# A nanobody interface with an archaeal reverse transcriptase-like protein

The target was a reverse transcriptase-like protein from Nitrososphaerota, and the chain used here may represent one domain of it. The binding site brought together the amino terminus, the edge of a sheet, and the end of a helix with the loop that followed it.

Target sequence: MGLTVYIDGGAGDDPKYGFFVKENGRARCERAAGLTNMEAEYHALRLALEWLRGEGAQDEEIVVYSDSKTMVSQVNHEYGINSDELRGLAMDIWPIIGEFSSLSLRWIRRRDNPAGKMLGS

Starting nanobody (VHH) sequence: EVQLVESGGGVVQPGGSLRLSCAASGFPLSKAVTYWYRQAAGIERELIARIFRLGFITYVDSVKGRFTISRDNSENTMYLQMNSLRAEDTGLYYCAKGARSSSGRRIDIWGQGTLVTVSS

Structure prediction before any mutation:
């Protein structure tokens, strides 16, 4: 039995980012004023990771799903990160990921991402 | 010394209820991830419920809606309220404390177990 976390973030008229937990429906959403779409995706991941760390889930099996293929590939070291802002966020995120014994970040189709519906995107 | 002591097991009819307790000593429950496991004869221990440091709770599907894990931090005690019990819930019930580090999926300490028998 593991944890499945869905994340999403978006910019627009009412920018938001957040996460949804499959196993019990726990959801959290924060406003993202002034963020680009990619920054919102990164902040969604940071928020989920900080929440998981606070709960003490470092030794659980965890999968985090995002519908941002670019963010997933950048964080998984498959693509380079050219933006100073995104690189700064990744530098904050990588040490947190390293605290977890079995965490994977995976891409999922937007259609299959329940976090998008939670955010009204 | 870190210890976990379960109590509240017994014999109950199908459809009945039991409340298990897990008294913790040597650490505060609010600073740990704690678990209920069960073990039927001839089977590996099965995780059934978890409560995380800040109160996030998960259940396996087979007990969801029937069992409720809770924690009283002032008594340093975790509970499992078991309702609508079925014969397949029969087994030895353990509470467990997770390790503090990213050392894998290791349980740090197990309780001794308390027996639940659901019989017609």
């Amino acid at each position: 039995m593991g944890l499945t976390v869905y994340i999403d973030g978006g910019a627009g008229d009412d920018p938001k980012y957040g996460f949804f937990v499959k196993e019990n429906g726990r959801a959290r959403c924060e406003r993202a004023a002034g963020l680009t779409n990619m920054e919102a995706e990164y902040h969604a991941l940071r928020l989920a990771l900080e929440w998981l760390r606070g709960e003490g889930a470092q030794d659980e099996e965890i999968v985090v799903y995002s519908d941002s293929k670019t963010m997933v590939s950048q964080v998984n070291h498959e693509y380079g990160i050219n933006s100073d802002e995104l690189r700064g966020l990744a530098m904050d995120i990588w040490p947190i990921i390293g605290e977890f014994s079995s965490l994977s970040l995976r891409w999922i189709r937007r259609r299959d991402n329940p976090a998008g519906k939670m955010l009204g995107s | 010394e870190v210890q976990l002591v379960e109590s509240g097991g017994g014999v109950v009819q199908p459809g009945g209820s039991l409340r298990l307790s897990c008294a913790a000593s040597g650490f505060p429950l609010s600073k740990a991830v704690t678990y209920w496991y069960r073990q039927a004869a001839g089977i590996e221990r099965e995780l059934i419920a978890r409560i995380f440091r800040l109160g996030f709770i998960t259940y396996v599907d087979s007990v969801k809606g029937r069992f409720t894990i809770s924690r009283d931090n002032s008594e340093n005690t975790m509970y499992l309220q078991m309702n609508s019990l079925r014969a397949e819930d029969t087994g030895l019930y353990y509470c467990a404390k997770g390790a503090r580090s990213s050392s894998g999926r290791r349980i740090d300490i197990w309780g001794q177990g308390t027996l639940v028998t659901v019989s017609s």

All structures and outcomes were computed rather than measured, with each effect judged by comparing predicted interfaces. Each step altered the best design so far, called the baseline, and was compared with it. Residues were numbered sequentially along each chain, without an antibody numbering scheme.

## The CDR2 aromatics and the CDR3 serines

Step 1. With F52R + S101T, predicted binding came out far weaker than for the baseline. In the binder's CDR2, F52 had rested against target L3, E55, A57 and E60, while S101 in CDR3 had only grazed target D59. The variant could not be placed reliably on the target. Arginine might seem suited to the nearby glutamates, but it probably made a poor replacement for a flat ring lying against leucine and alanine. The paired substitution left that explanation tentative.

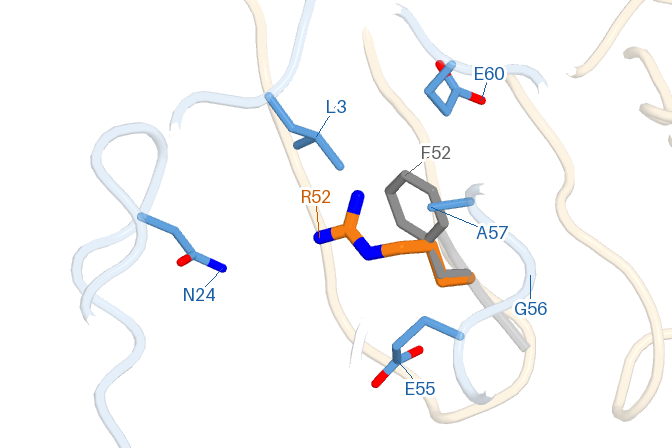
F52R laid onto the earlier pose near target L3, E55, A57 and E60, with the old side chain gray, the new one orange and target residues blue. These views use one predicted model apiece and draw its polar contacts as dashes; some don't hold up in repeat predictions, and the text doesn't count them.

Step 2. Introducing F56I brought a large decline in predicted binding. The binder's F56 had lain across target L3, V21, N24, R26, W51 and E55, a patch with nonpolar groups among polar neighbors. With isoleucine, no dependable binding arrangement emerged. Hydrophobic character alone was apparently insufficient, perhaps because the smaller, branched side chain could not cover the same surface.

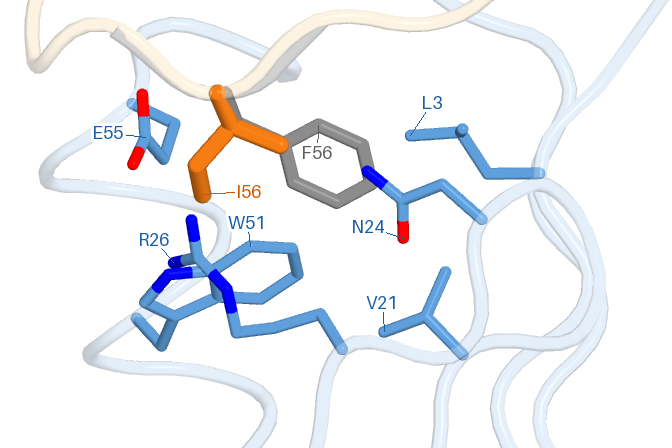
F56I laid onto the earlier pose among target L3, V21, N24, R26, W51 and E55.

Step 3. By the model's reckoning, the S101R variant was about as good a binder as the baseline. Arginine, like serine before it, merely brushed target D59. Opposite charges were now close, but no salt bridge formed, and the substitution was not kept.

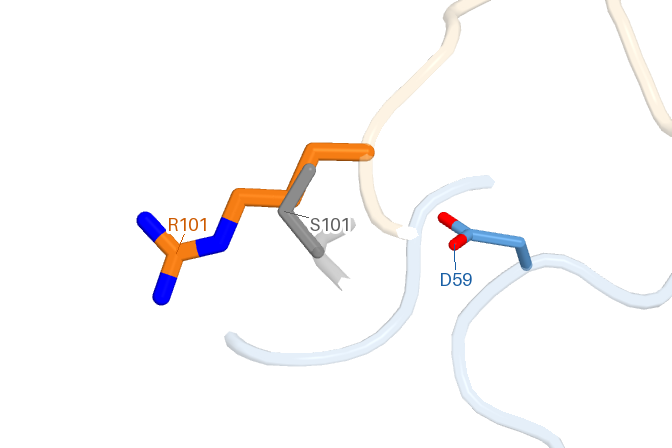
S101R beside target D59.

Step 4. Against the target, the F56Y + S103V variant was predicted to perform far worse than the baseline. Its position on the target became uncertain. The binder's S103 had hardly touched target D59, so the extensively packed F56 was the likelier source of the loss. Tyrosine preserved the ring but added a hydroxyl, which may have lacked room or a hydrogen-bonding partner.

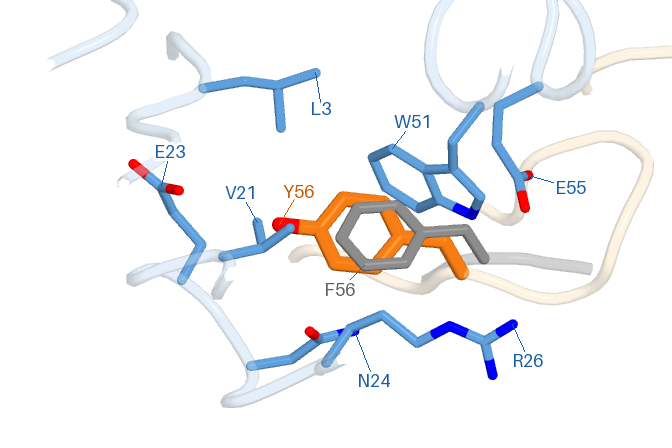
F56Y with target L3, V21, E23, N24, R26, W51 and E55.

Step 5. When F52R + Y59V was tried, modelled binding dropped sharply. The binder's Y59 had made only glancing contact with target M1, and the variant had no well-defined pose. Both variants containing F52R had now fared badly with different partners, strengthening the inference that the ring against target L3 and A57 mattered.

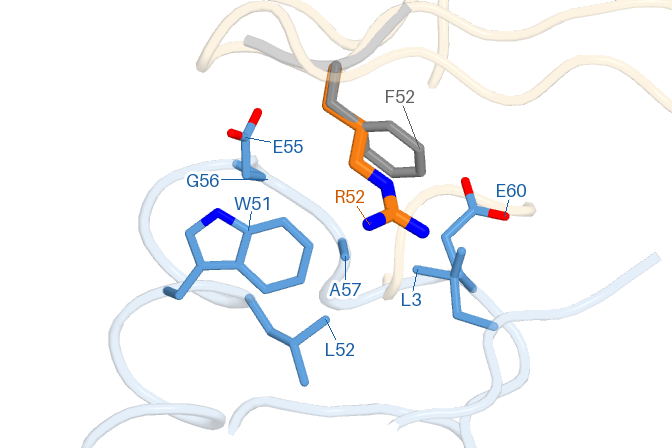
F52R laid onto the earlier pose near target L3, W51, E55, A57 and E60.

## Along CDR2 and the middle of CDR3

Step 6. With L54K + T58V, computed binding came out about equal to the baseline. The binder's K54 retained leucine's packing against target G54 and E55, along with the backbone hydrogen bond to E55. Its V58 settled against target E23, where threonine had skimmed M1, L3 and E23. Lysine's long aliphatic stem plausibly stood in for leucine. Neither substitution was carried forward.

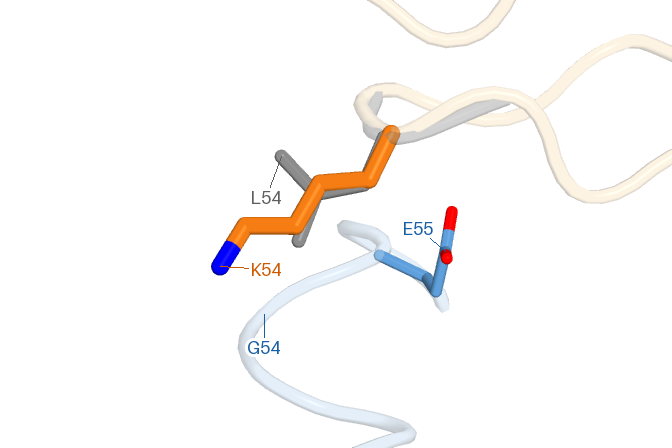
L54K beside target G54 and E55.

Step 7. Introducing F56Y + S102Y produced a steep decline in expected binding. The binder's S102 had made no persistent target contact, and the variant could not be positioned with confidence. As in step 4, tyrosine at binder position 56 had accompanied a peripheral change. The shared result suggested that the patch around target V21 and W51 accommodated the extra hydroxyl poorly, although F56Y was never tested alone.

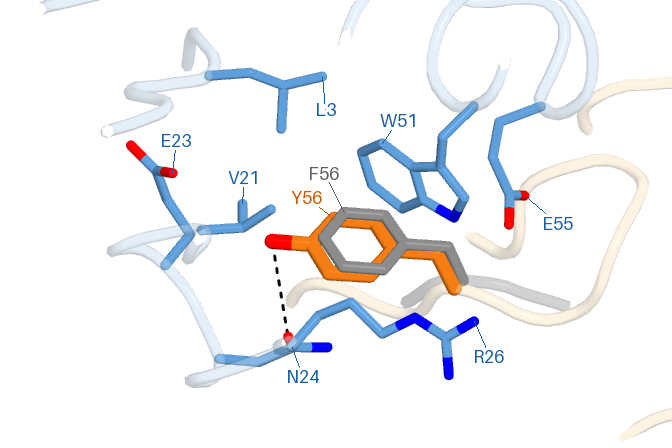
F56Y amid target L3, V21, E23, N24, R26, W51 and E55.

Step 8. The S103E variant was, by the model's estimate, roughly as good a binder as the baseline. Serine's faint contact with target D59 disappeared, and glutamate found no lasting partner. The new negative charge could presumably stay in solvent, away from the aspartate. The baseline remained unchanged.

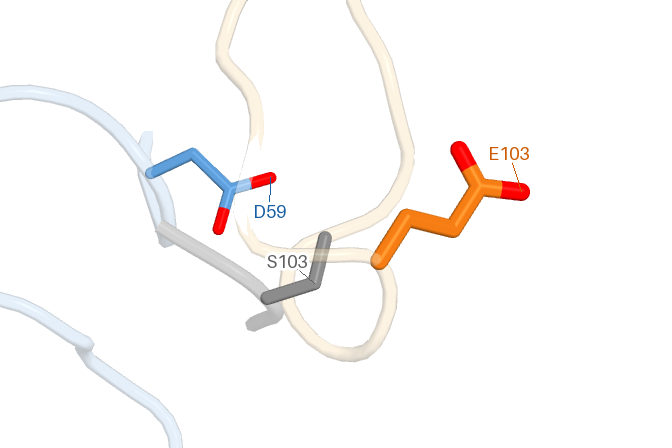
S103E shown with target D59.

Step 9. The S101D + R105G variant performed worse than the baseline in the prediction. Both original binder residues had lightly touched target D59. Afterward, D101 had no stable contact, while G105 formed a backbone-to-backbone hydrogen bond with that aspartate. Adding an acid and removing a base made CDR3 more negative beside an acidic target loop, which may have outweighed the new bond.

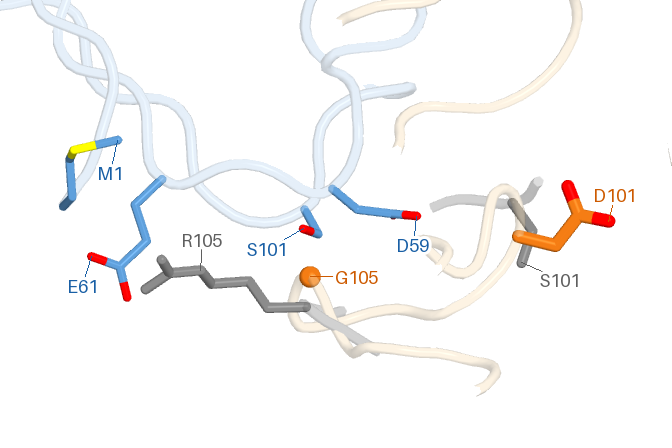
Binder substitutions R105G and S101D with the target's M1, D59, E61 and S101.

Step 10. When T58D was tried, modelled binding rose. Threonine had only skimmed target M1, L3 and E23, whereas aspartate packed against M1 and E23. Elsewhere, the binder's V60 lost its packing against target M1. Charge pairing with target E23 could not explain the gain, since both residues were acidic. A closer fit of the short side chain near the amino terminus seemed more plausible. T58D entered the baseline.

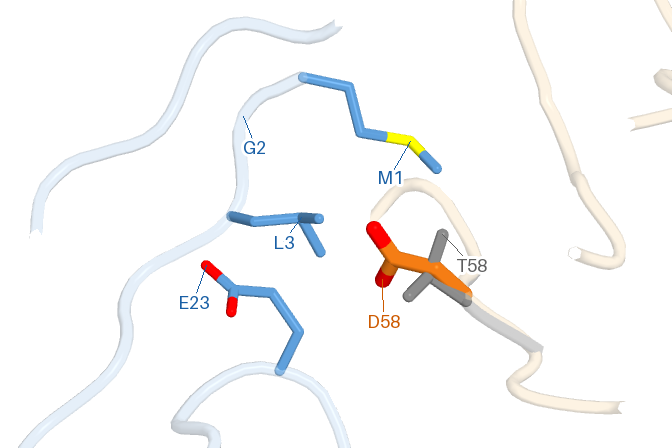
T58D beside target M1, G2, L3 and E23.

## CDR1, the base of CDR3 and the end of CDR2

Step 11. With Y35W + S101Q, predicted binding came out much weaker than for the new baseline. The binder's Y35 had hydrogen-bonded to target E60, while S101 had just brushed D59. No trustworthy pose was obtained for the variant. Because binder position 101 had earlier tolerated arginine, Y35W was the likelier cause: tryptophan removed the hydroxyl and demanded more space.

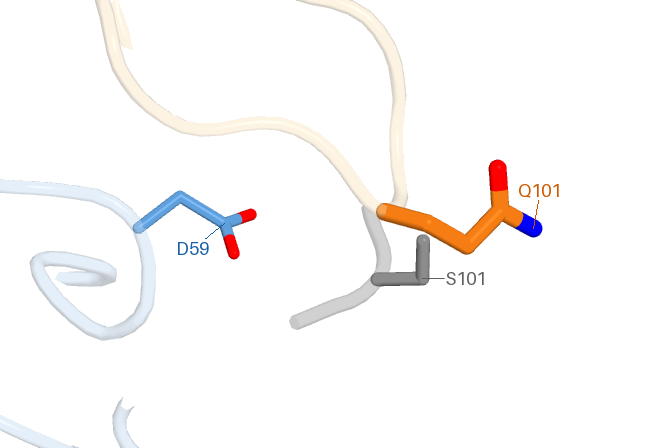
S101Q shown with target D59.

Step 12. Introducing L29I + G98N gave an improvement in predicted binding. Neither leucine nor isoleucine at binder position 29 engaged the target steadily. Glycine at position 98 had not done so either, but asparagine supplied a hydrogen bond to target D59. Meanwhile, a bond that the baseline had made from binder S102 to the backbone of target E99 was lost. An amide donating to a carboxylate offered a reasonable explanation for the gain, though an indirect contribution from L29I remained possible. Both substitutions joined T58D in the baseline.

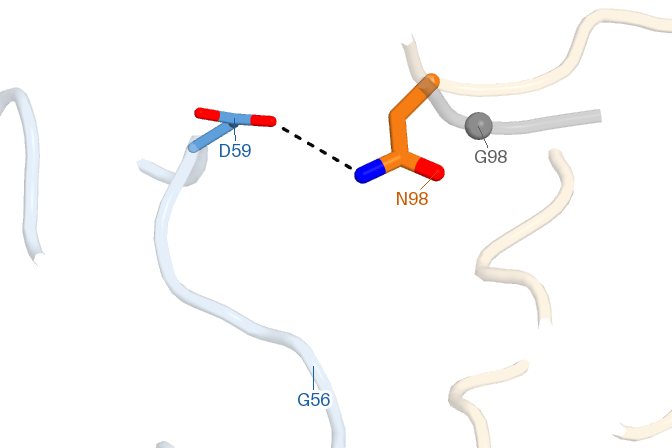
G98N with target G56 and D59.

Step 13. By the model's reckoning, the D58E variant was a far weaker binder than the baseline. Glutamate still lay against target M1 and E23, but its charge now sat close to that of E23. Packing was also lost between binder Y35 and target E60, and between binder R50 and target L3. One extra methylene had apparently turned a well-placed acid into a source of repulsion and disturbed the neighboring interface.

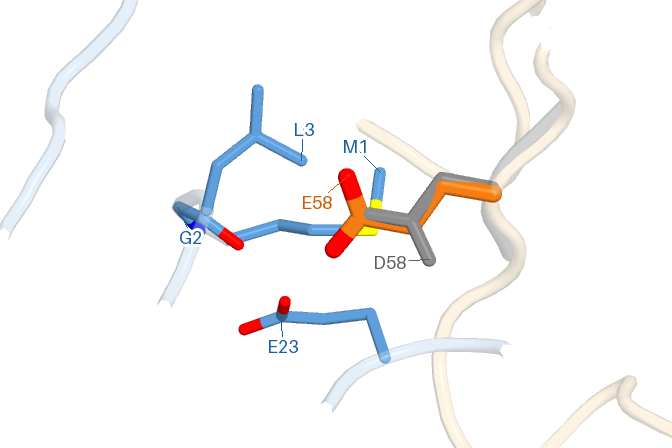
D58E near target M1, G2, L3 and E23.

Step 14. Against the target, the F56N variant was predicted to perform much worse than the baseline. Asparagine touched and hydrogen-bonded to target E55 but gave up the ring's contacts with L3, V21, N24, R26 and W51. Backbone hydrogen bonds from binder G55 to target E55 and from binder I57 to target N24 also vanished. Phenylalanine therefore seemed both to cover the patch and to hold the adjoining backbone in place.

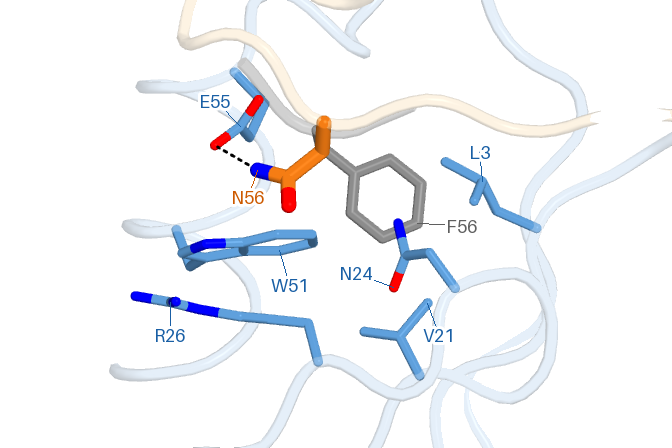
F56N with target L3, V21, N24, R26, W51 and E55.

Step 15. When T34M + A99S was tried, computed binding rose. Binder position 34 had no consistent target contact before or after, and S99 grazed target D59 much as alanine had. A salt bridge between binder R106 and target E60 was lost. These contacts did not explain the gain, and neither substitution could be credited separately. Both were added to the baseline.

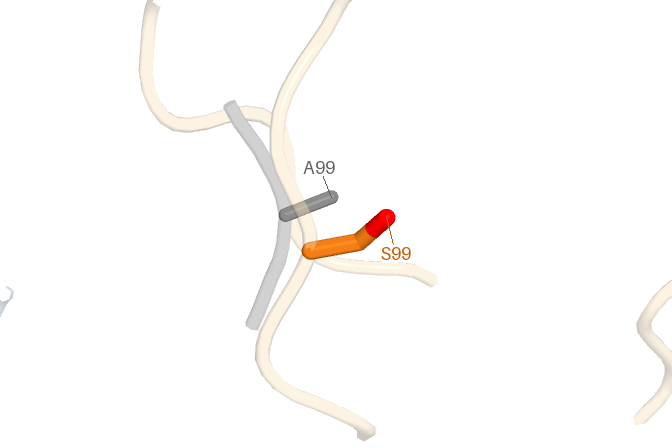
A99S, with no target residue near enough to be drawn.

## The interface arginines and their surroundings

Step 16. With R50N + R100S, predicted binding came out far weaker than for the baseline. The binder's R50 had packed against target M1 and L3, hydrogen-bonded to the backbone of G2 and formed a salt bridge with E60. Its R100 had formed a salt bridge with target D59. The variant had no reliable placement. Short, neutral side chains probably lacked both the reach and the charge for these roles, though their individual costs were unresolved.

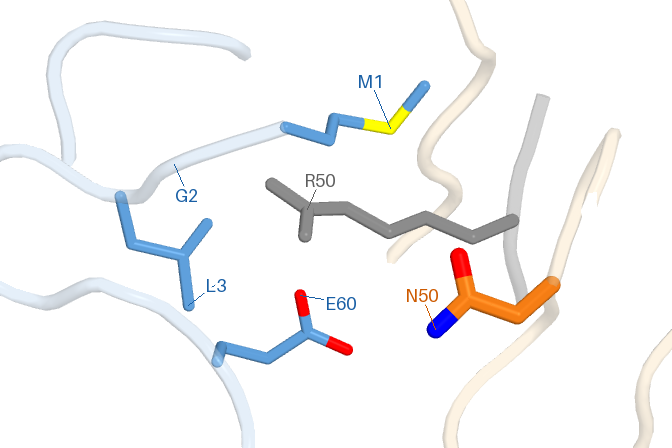
R50N with target M1, G2, L3 and E60.

Step 17. Introducing D58G + R100K led to a large decline in modelled binding. Glycine kept only a trace of contact with target M1 and none with E23. Lysine, despite its positive charge, only brushed target D59 where arginine had formed a salt bridge. The binder's Y35 also lost its packing against target E60, and its R50 lost contacts with target G2 and L3. A new salt bridge from binder R105 to target E60 evidently did not compensate. Either substitution could have loosened this network.

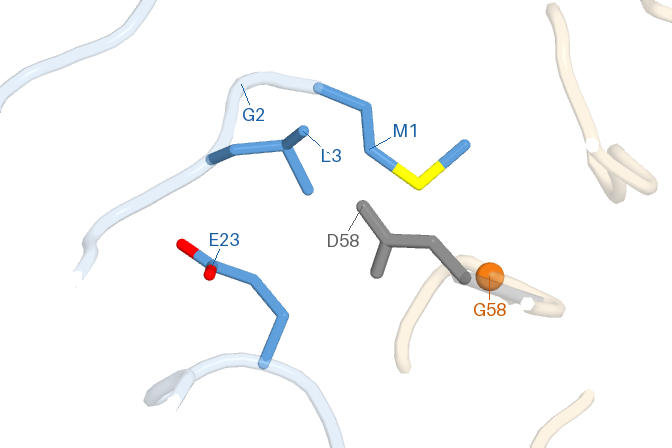
D58G beside target M1, G2, L3 and E23.

Step 18. The L54N + R106K variant was, in the model's estimate, a much weaker binder than the baseline. The binder's L54 had lain against target G54 and E55, with a backbone hydrogen bond to E55. Its R106 had packed against target D59 and bonded to that residue's backbone. The variant's pose was unresolved. Asparagine lacked the aliphatic surface shared by leucine and the lysine tolerated in step 6, while K106 lacked arginine's broad hydrogen-bonding group. Either difference might have been responsible.

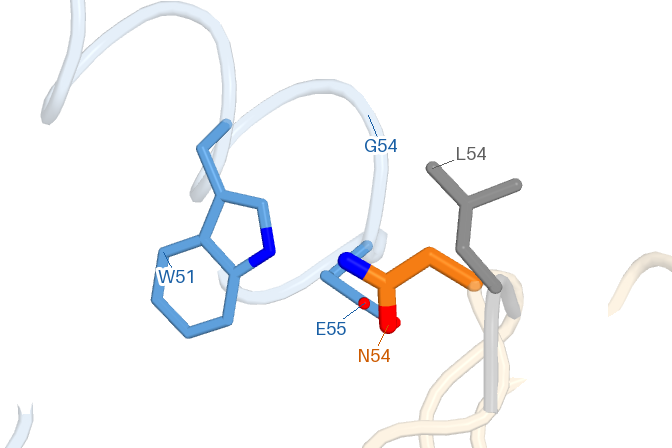
L54N laid onto the earlier pose near target W51, G54 and E55.

## The interface as a whole

The best design was the baseline established in step 15, carrying L29I + T34M + T58D + G98N + A99S. It was predicted to bind far better than the starting nanobody, and its interface was modelled with confidence.

Final sequence: EVQLVESGGGVVQPGGSLRLSCAASGFPISKAVMYWYRQAAGIERELIARIFRLGFIDYVDSVKGRFTISRDNSENTMYLQMNSLRAEDTGLYYCAKNSRSSSGRRIDIWGQGTLVTVSS

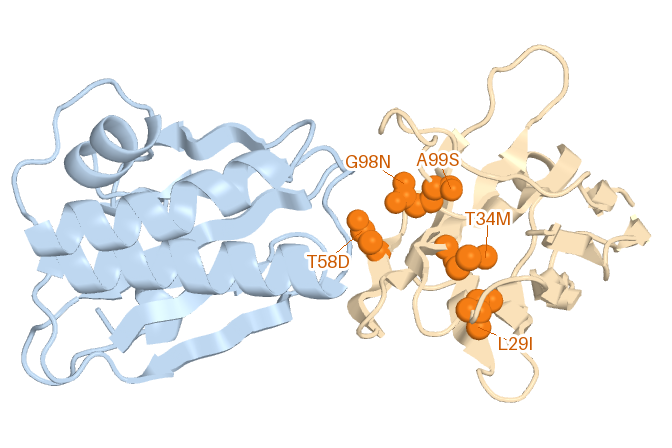
The final complex, with the target pale blue, the binder pale orange and side chains that differ from the start shown as orange spheres.

The predictions favored an interface centered on CDR2. Its clearest requirement was phenylalanine at binder position 56, against the patch containing target L3, V21 and W51. Isoleucine and asparagine were strongly disfavored there, as were both variants containing tyrosine. Paired substitutions also supported keeping phenylalanine at binder position 52 and a side chain with substantial aliphatic surface, leucine or lysine, at 54. Around these residues, backbone hydrogen bonds tied CDR2 to target E55 and N24.

Beside this core, the predictions favored hydrogen-bond donors and well-placed positive charges facing the target's acidic loop. Binder Y35 and R50 engaged target E60, while binder N98, R100 and R106 engaged target D59. Near target M1 and E23, a short aspartate was the best residue tried at binder position 58. The binder's I29, M34 and S99 belonged to favorable pairs but had no established individual roles.

The predictions argued against lengthening binder D58 to glutamate. With less certainty, because the substitutions came in pairs, they also argued against glycine at 58, arginine at 52, asparagine at 54, tryptophan at 35, and a more negative CDR3 through positions 101 and 105 together. Every variant that replaced binder R50, R100 or R106 fared poorly, even with lysine at 100 or 106, whereas an added arginine at 101 made little difference. Positive charge appeared most useful where the side chain had the reach and geometry to meet a specific partner on the target.